Biochemist: This site on arsenate reductase from Snodgrassella is rich in lysine and arginine, interspersed with small polar residues. How does a nanobody cover such a surface while compensating for the water it displaces?

The target sequence is MSIRIYGISQCNTVKKARQWLIEQHISAEFIDLKKIPPTITDLQHWLTQIPKETLINSKGTTWRKLSADEKLNALSSNEAAINLMMNQPSVIKRPILVNNQRVLVGFDAQQYTEFLA

The starting nanobody is QVQLQESGGGLVQAGGSLRLSCAASERTSSIFGMGWFRQGPGKEREFAAAIEWSSGSAYYADSVKGRFTISRDNDKNTVYLQMNSLKPDDTAVYYCAAIGPDYDPDLDDPNEYAYWGQGTQVTVSS

The predicted pose of the binder on its target:
Amino acid sequence: MSIRIYGISQCNTVKKARQWLIEQHISAEFIDLKKIPPTITDLQHWLTQIPKETLINSKGTTWRKLSADEKLNALSSNEAAINLMMNQPSVIKRPILVNNQRVLVGFDAQQYTEFLA
Amino acid sequence: QVQLQESGGGLVQAGGSLRLSCAASERTSSIFGMGWFRQGPGKEREFAAAIEWSSGSAYYADSVKGRFTISRDNDKNTVYLQMNSLKPDDTAVYYCAAIGPDYDPDLDDPNEYAYWGQGTQVTVSS
Repeated sequence: MSIRIYGISQCNTVKKARQWLIEQHISAEFIDLKKIPPTITDLQHWLTQIPKETLINSKGTTWRKLSADEKLNALSSNEAAINLMMNQPSVIKRPILVNNQRVLVGFDAQQYTEFLA
Repeated sequence: QVQLQESGGGLVQAGGSLRLSCAASERTSSIFGMGWFRQGPGKEREFAAAIEWSSGSAYYADSVKGRFTISRDNDKNTVYLQMNSLKPDDTAVYYCAAIGPDYDPDLDDPNEYAYWGQGTQVTVSS
């Protein structure tokens, strides 16, 4: 099994994604970001495919509460973005779907179908 | 299971005001927040406003900022959307929605919202 889905188990979008995978008879390992924060290596890998501006949940309350300077710093480099995501994993947009090194963020059934085809 | 019931929609002249209400069927202490989405004719459902229940902090889409105000009444398990300076482009079905327990949800993403009302029509004539 090479498919992993990262998220927070209480998150409604993550629940929808996991239920969709079950309905499609696709086995995937769930990794709870609250219990097992992503490693620097994970985040570096995801950032090779997903821009930091997309990987960070800029529509969430954690991001919205940051000052303008903190937002600018977090987006100034991948290293700064990783530091934010390591310190506050809830800022990572979820779910993250990983299949054979390919990475997809968010849940959309059409995108999941194409990604896993 | 939280059930949401919208009210207050209707027909209004451009420049006018309406106040939408959304009552929840049970206490919202286990709910992260509530918000309003709208869907105009032939358009996708879009975010309008949300309020975090514990803090009362309000968040708005750019298209309604300054014209709409979201508020809550904890004792009545109710959120309100005061809509001022209405434009024909505001014509839509307005849906109340709620986010269950969560950490840092994407307020603009309908997938984050576990509970939805049936919608109330708002029509703004020119």

Structural biologist: It needs partners for the charges and hydrogen-bonding groups it buries, and a shape that fits around them. The structures and binding effects we discuss are all computed, with nothing measured. Numbering runs sequentially along each chain, rather than by an antibody scheme. Mutations are always in the binder, and each variant is compared with the parent sequence, the best design up to that point.

Biochemist: In CDR2, Y59 rests against the target's T61 and R64. What does Y59W do?

Structural biologist: Predicted stability is essentially unchanged, so the parent stays. Tryptophan lies against the same two residues, apparently doing much the same job, while the binder's E112 loses its salt bridge to the target's R94.

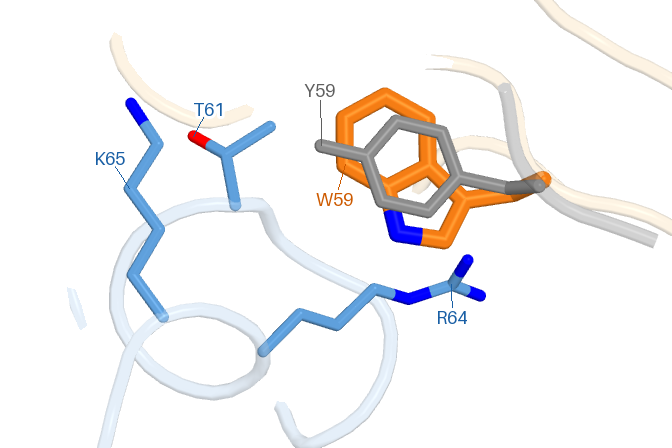
Y59W beside target T61, R64 and K65, with the old side chain gray, the new one orange and target residues blue. These views use one predicted model apiece and draw its polar contacts as dashes; a bond that most other predictions lack is treated as absent in the text.

Biochemist: In CDR3, D104 hydrogen-bonds to the target's T61 and T62 and, through its backbone, to N57 and R94. D106 leans on target K59. What about D104I/D106N?

Structural biologist: That pair is predicted to destabilize the complex greatly, and no reliable pose emerges. Isoleucine cannot replace aspartate's side-chain hydrogen bonds, a plausible cause, though D106N may contribute.

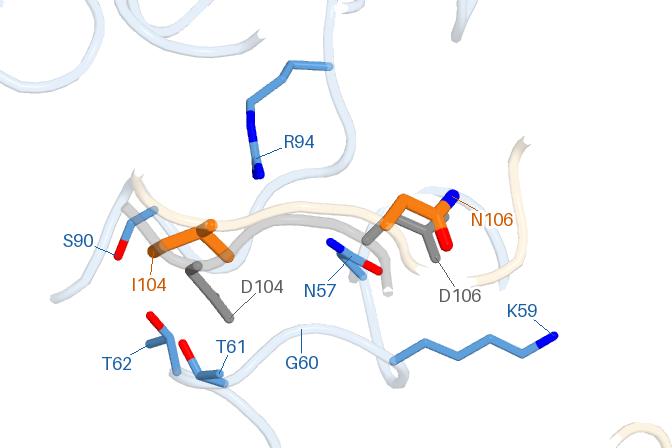
D104I/D106N with target N57, K59, G60, T61, T62, S90 and R94.

Biochemist: Also in CDR3, L107 contacts target R64 and makes a backbone hydrogen bond with K59, while D108 forms salt bridges to both. How does L107W/D108E fare?

Structural biologist: It is predicted to stabilize the complex and becomes the parent sequence. E108 keeps both salt bridges, but W107 only grazes target K59, G60 and T61. The binder's F32 and E52 also lose their contacts. Glutamate's longer reach may suit those basic side chains, but the contacts don't explain the gain, and neither mutation can be credited alone.

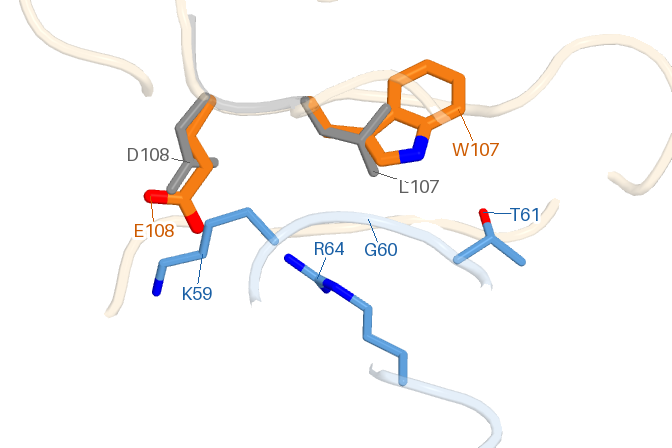
L107W/D108E with target K59, G60, T61 and R64.

Biochemist: P101 in CDR3 hardly reaches the target's Q10. What happens with P101Y?

Structural biologist: The prediction is a less stable complex. Tyrosine lies against Q10 and its backbone hydrogen-bonds to target N12, but the binder's D104 loses its hydrogen bond to S90 and its close fit against S90 and T62. Proline's rigidity may help position the loop.

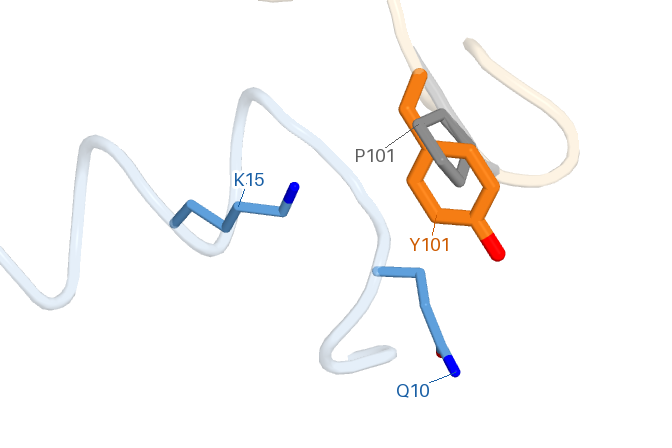
P101Y with target Q10 and K15.

Biochemist: In this parent, D102 just brushes the target's Q10, C11, N12 and R94, and the backbone of E112 hydrogen-bonds to T13. And D102A/E112L?

Structural biologist: Strong destabilization is predicted, with no dependable pose. The modest original contacts don't account for that. Removing two carboxylates near a basic surface may weaken electrostatic attraction.

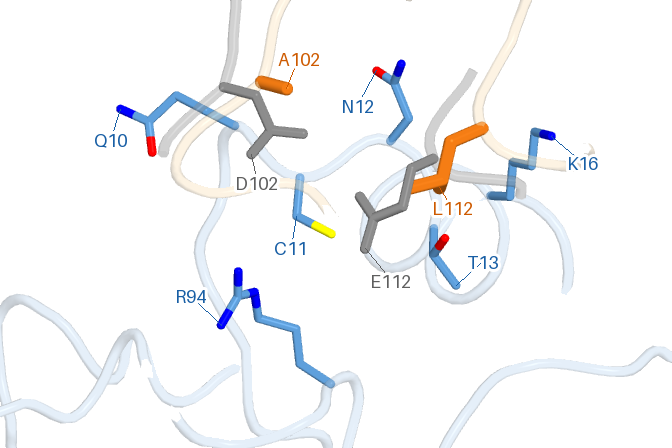
D102A/E112L with target Q10, C11, N12, T13, K16 and R94.

Biochemist: E108D/E112T shortens two side chains. E108 pairs with target K59 and R64, and E112 has that backbone bond to T13. What follows?

Structural biologist: This variant is predicted to destabilize the complex. T112 hydrogen-bonds to T13, but D108 touches K59 without either salt bridge, and D104 loosens from target S90 and T62. Lost charge pairing may matter, although aspartate made both bridges in the starting design, so length alone is no explanation.

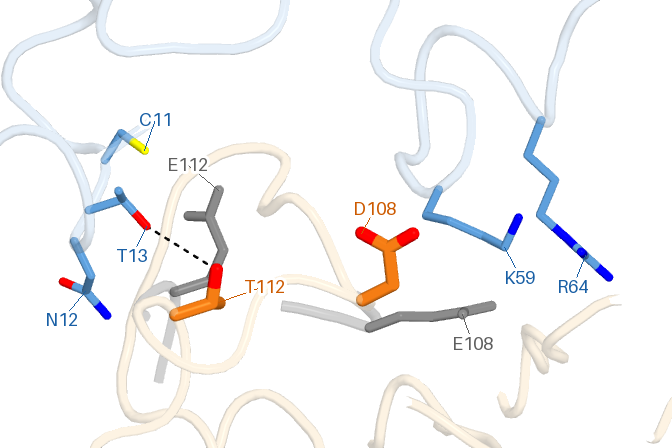
E108D/E112T with target C11, N12, T13, K59 and R64.

Biochemist: Y59 now hydrogen-bonds to target T61 and rests on R64. Y103, in CDR3, lies against K34 and S90, with a backbone bond to R94. What of Y59N/Y103E?

Structural biologist: Predicted stability falls, and the nanobody adopts a different pose. N59 hydrogen-bonds to target K15, and E103 forms a salt bridge with target K59. The two rings may have helped set the original orientation, and the new polar contacts apparently don't compensate.

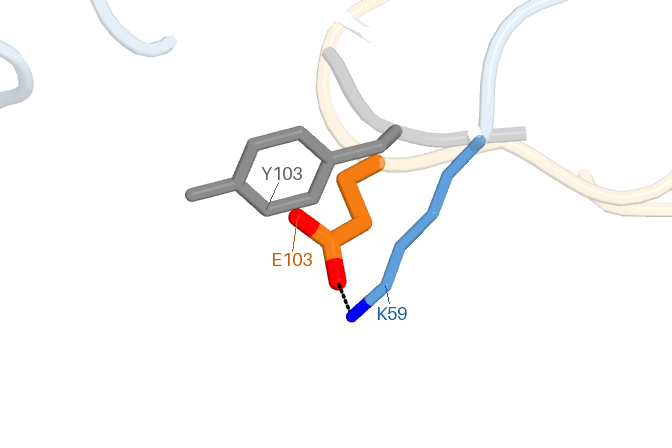
Y103E near target K59, with the old binder laid onto the new pose.

Biochemist: D104 currently hydrogen-bonds to the target's T62 and S90 and to the backbone of T61 and T62. What does D104V do alone?

Structural biologist: It is predicted to destabilize the complex severely, leaving no credible pose. This isolates position 104. Valine is branched and nonpolar, so it probably fits poorly and leaves the target's polar groups without partners.

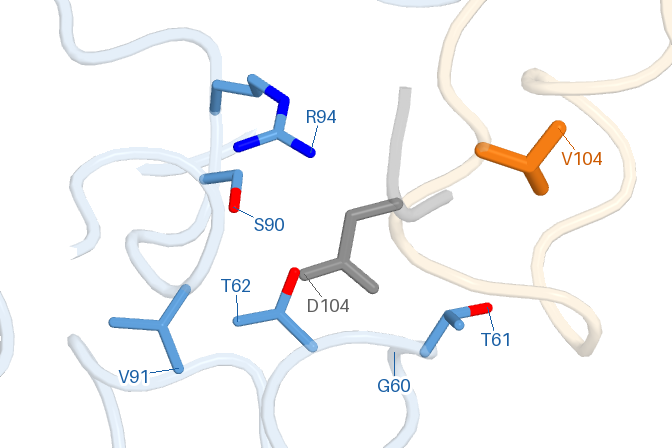
D104V with target G60, T61, T62, S90, V91 and R94.

Biochemist: Y59K/D104S replaces the ring on target R64 and the aspartate bonded to T61, T62 and S90. How does that turn out?

Structural biologist: A large loss of stability is predicted, and the pose is unresolved. Serine may be too short to span that network, and lysine could repel R64. Their effects can't be separated.

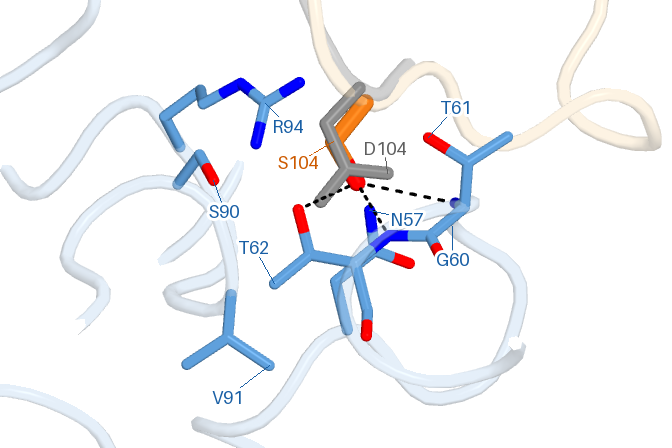
D104S with target N57, G60, T61, T62, S90, V91 and R94.

Biochemist: N111, in CDR3, hydrogen-bonds to target K16 and the backbone of target F107, while its own backbone binds N12 and T13. What if it changes along with that same aspartate, in D104N/N111D?

Structural biologist: The complex is predicted to be far less stable, with no trustworthy pose. Net charge is preserved, but hydrogen-bond donors and acceptors move. Aspartate at 111 could not donate to a backbone carbonyl, for example, though either mutation might be responsible.

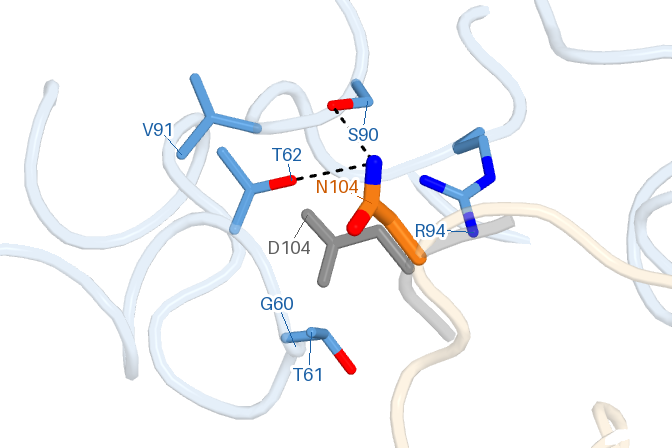
D104N with target G60, T61, T62, S90, V91 and R94.

Biochemist: P105 in CDR3 only skims the target's N57, K59, G60 and R94. What about P105L?

Structural biologist: That mutation is predicted to destabilize the complex sharply, and no pose can be assigned with confidence. Proline probably shapes the turn beside residue 104, or leucine may simply be too bulky.

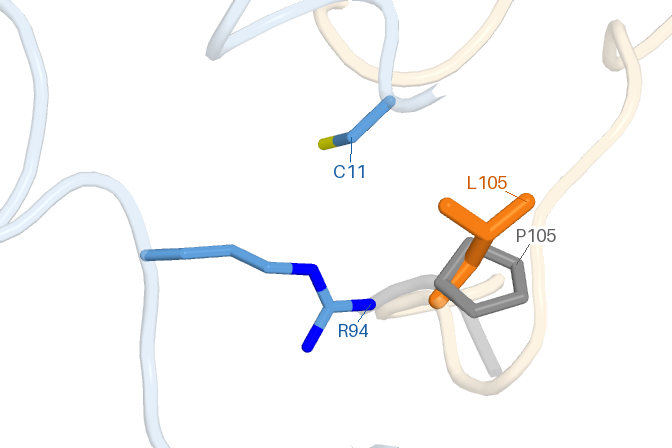
P105L with target C11 and R94.

Biochemist: Y59 still hydrogen-bonds to target T61 and contacts R64. What does Y59W do in the parent carrying L107W/D108E?

Structural biologist: Here it is predicted to stabilize the complex, and it is carried forward. Tryptophan spreads across target K59, G60 and R64, and the binder's A58 gains a backbone hydrogen bond to R64. The same mutation was neutral earlier, which suggests that the changes at 107 and 108 let the larger ring settle differently.

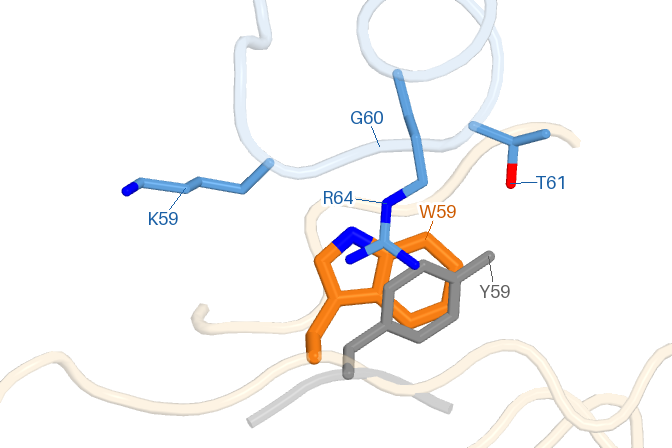
Y59W with target K59, G60, T61 and R64.

Biochemist: D104 retains its bonds to target T61, T62 and S90, and N111 its bonds to K16 and the F107 backbone. How does D104N/N111M compare?

Structural biologist: Greater stability is predicted, making this the new parent sequence. N104 preserves most of the network and hydrogen-bonds to the backbone of S90. M111 keeps the backbone bonds to N12 and T13 and lies against target T13, K16 and F107. Methionine plausibly suits the phenyl ring and lysine's hydrocarbon stem. So asparagine can serve at 104, but both its partner mutation and the parent differ from D104N/N111D, and neither change earns sole credit.

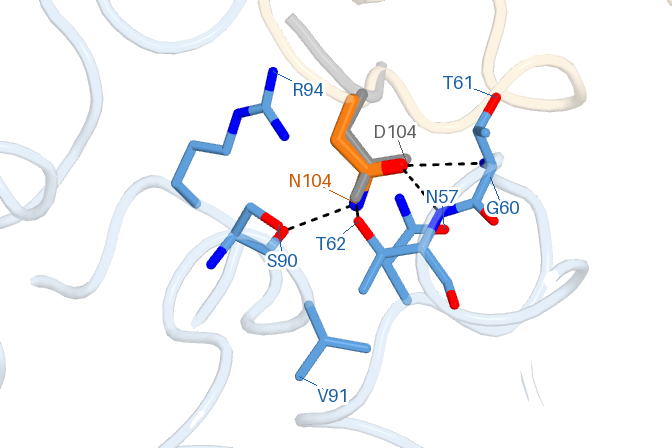
D104N with target N57, G60, T61, T62, S90, V91 and R94.

Biochemist: E108 now forms a salt bridge with target K59, and E112 hydrogen-bonds to T13. What is the effect of E108K/E112L?

Structural biologist: It is predicted to destabilize the complex heavily, without a convincing pose. Lysine would put like charges together, and leucine has no side-chain group to bond with T13. Both could contribute.

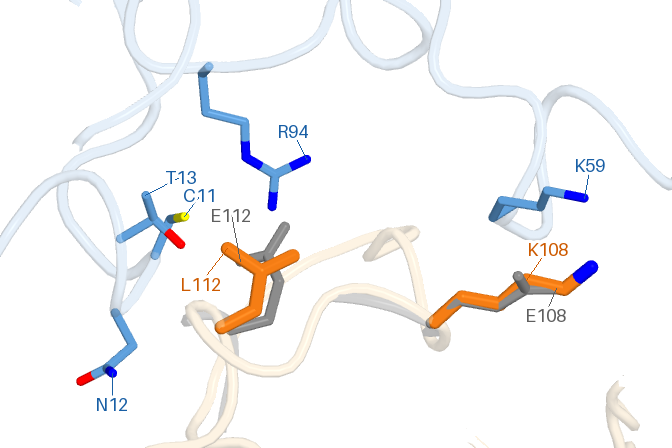
E108K/E112L laid onto the earlier design's pose, with target C11, N12, T13, K59 and R94.

Biochemist: A58, in CDR2, binds target R64 through its backbone, and N104 sits among T61, T62 and S90. And A58R/N104R?

Structural biologist: Predicted stability drops steeply, and the placement is uncertain. Arginine is probably too long for the niche at 104, and both mutations add positive charge near basic target residues.

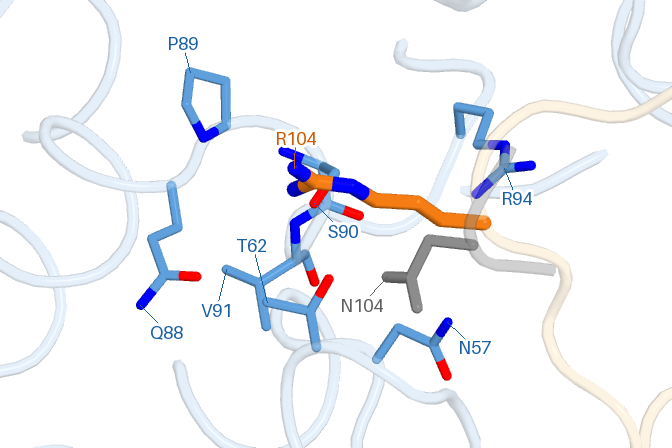
N104R laid onto the earlier design's pose, with target N57, T62, Q88, P89, S90, V91 and R94.

Biochemist: W59 covers the target's G60, T61 and R64 in this parent. What does W59I do?

Structural biologist: Isoleucine is predicted to destabilize the complex. It touches only R64, and A58 loses its backbone bond, although E108 regains a salt bridge to R64. A broad, flat ring seems to matter more here than hydrophobicity alone.

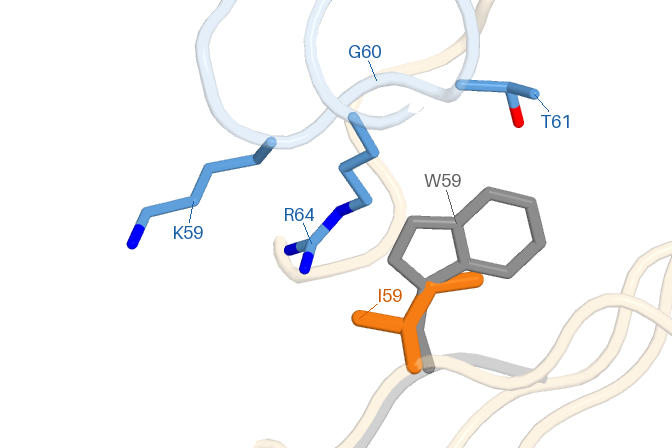
W59I with target K59, G60, T61 and R64.

Biochemist: D102 now contacts target C11 and forms a salt bridge with R94, while W107 shares a backbone hydrogen bond with target K59. What about D102T/W107Y?

Structural biologist: Major destabilization is predicted, and no clear pose results. Threonine cannot keep the salt bridge, which fits the earlier result with D102A/E112L, but neither variant isolates position 102.

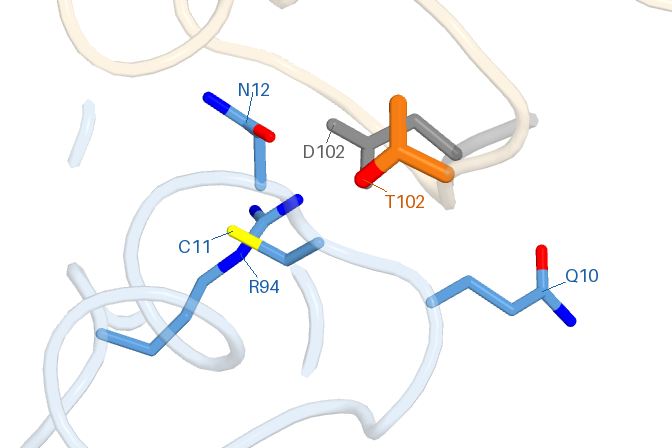
D102T laid onto the earlier design's pose, with target Q10, C11, N12 and R94.

Biochemist: Y103 lies against target I8, K34 and S90, with its backbone bonded to R94, and E112 hydrogen-bonds to T13. How does Y103T/E112H fare?

Structural biologist: It is predicted to destabilize the complex substantially. H112 keeps a bond to T13 and touches C11, but T103 scarcely reaches target K34 and T61. Binder residues 104 and 105 also lose their backbone bonds to target N57. Removing the ring may unseat this stretch, though the lost charge at 112 could matter too.

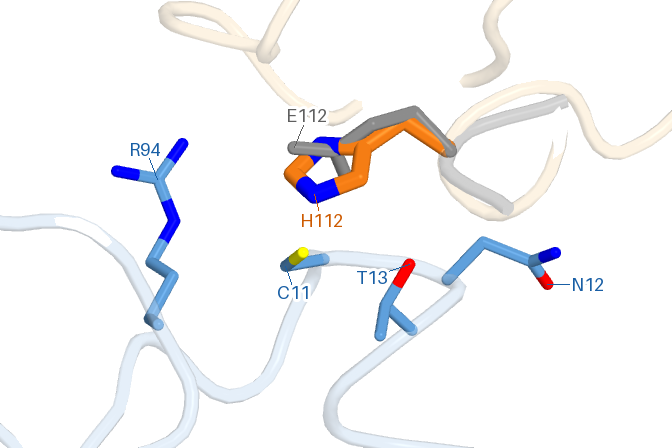
E112H with target C11, N12, T13 and R94.

Biochemist: Which design comes out best overall?

Structural biologist: The one carrying Y59W/D104N/L107W/D108E/N111M. It is predicted to form a much more stable complex than the starting nanobody, with a confidently modelled interface.

Its sequence is QVQLQESGGGLVQAGGSLRLSCAASERTSSIFGMGWFRQGPGKEREFAAAIEWSSGSAWYADSVKGRFTISRDNDKNTVYLQMNSLKPDDTAVYYCAAIGPDYNPDWEDPMEYAYWGQGTQVTVSS

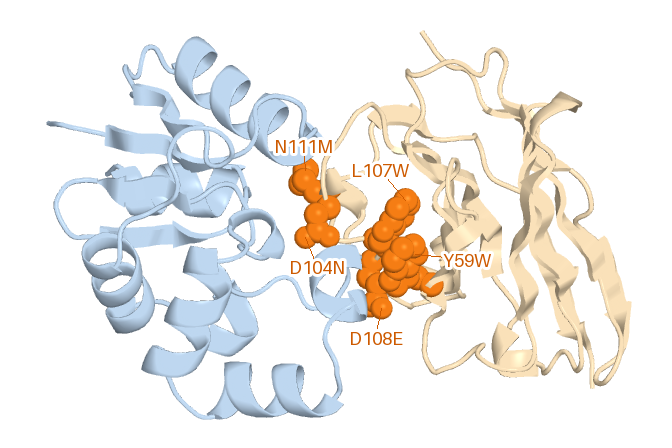
The final complex, with the target pale blue, the binder pale orange and side chains that differ from the start as orange spheres.

Biochemist: What does this target want from a binder?

Structural biologist: The predictions favor an interface carried mainly by CDR3. At its center, position 104 takes a compact aspartate or asparagine that hydrogen-bonds around target T61, T62 and S90. Beside it, they favor tyrosine at 103 against target I8, K34 and S90, and prolines at 101 and 105, probably for loop shape.

They also favor acidic residues at 102 and 108, facing target R94 and K59, and glutamate at 112 beside T13. The best design adds tryptophan at 107 and methionine at 111, the latter against target K16 and F107, though all these preferences rest on paired mutations. In CDR2, tryptophan at 59 is favored over tyrosine or isoleucine once W107 and E108 are present.

The predictions argue against nonpolar, very short or very long side chains at 104, against replacing the aromatic rings with smaller groups, and against adding positive charge opposite this basic surface.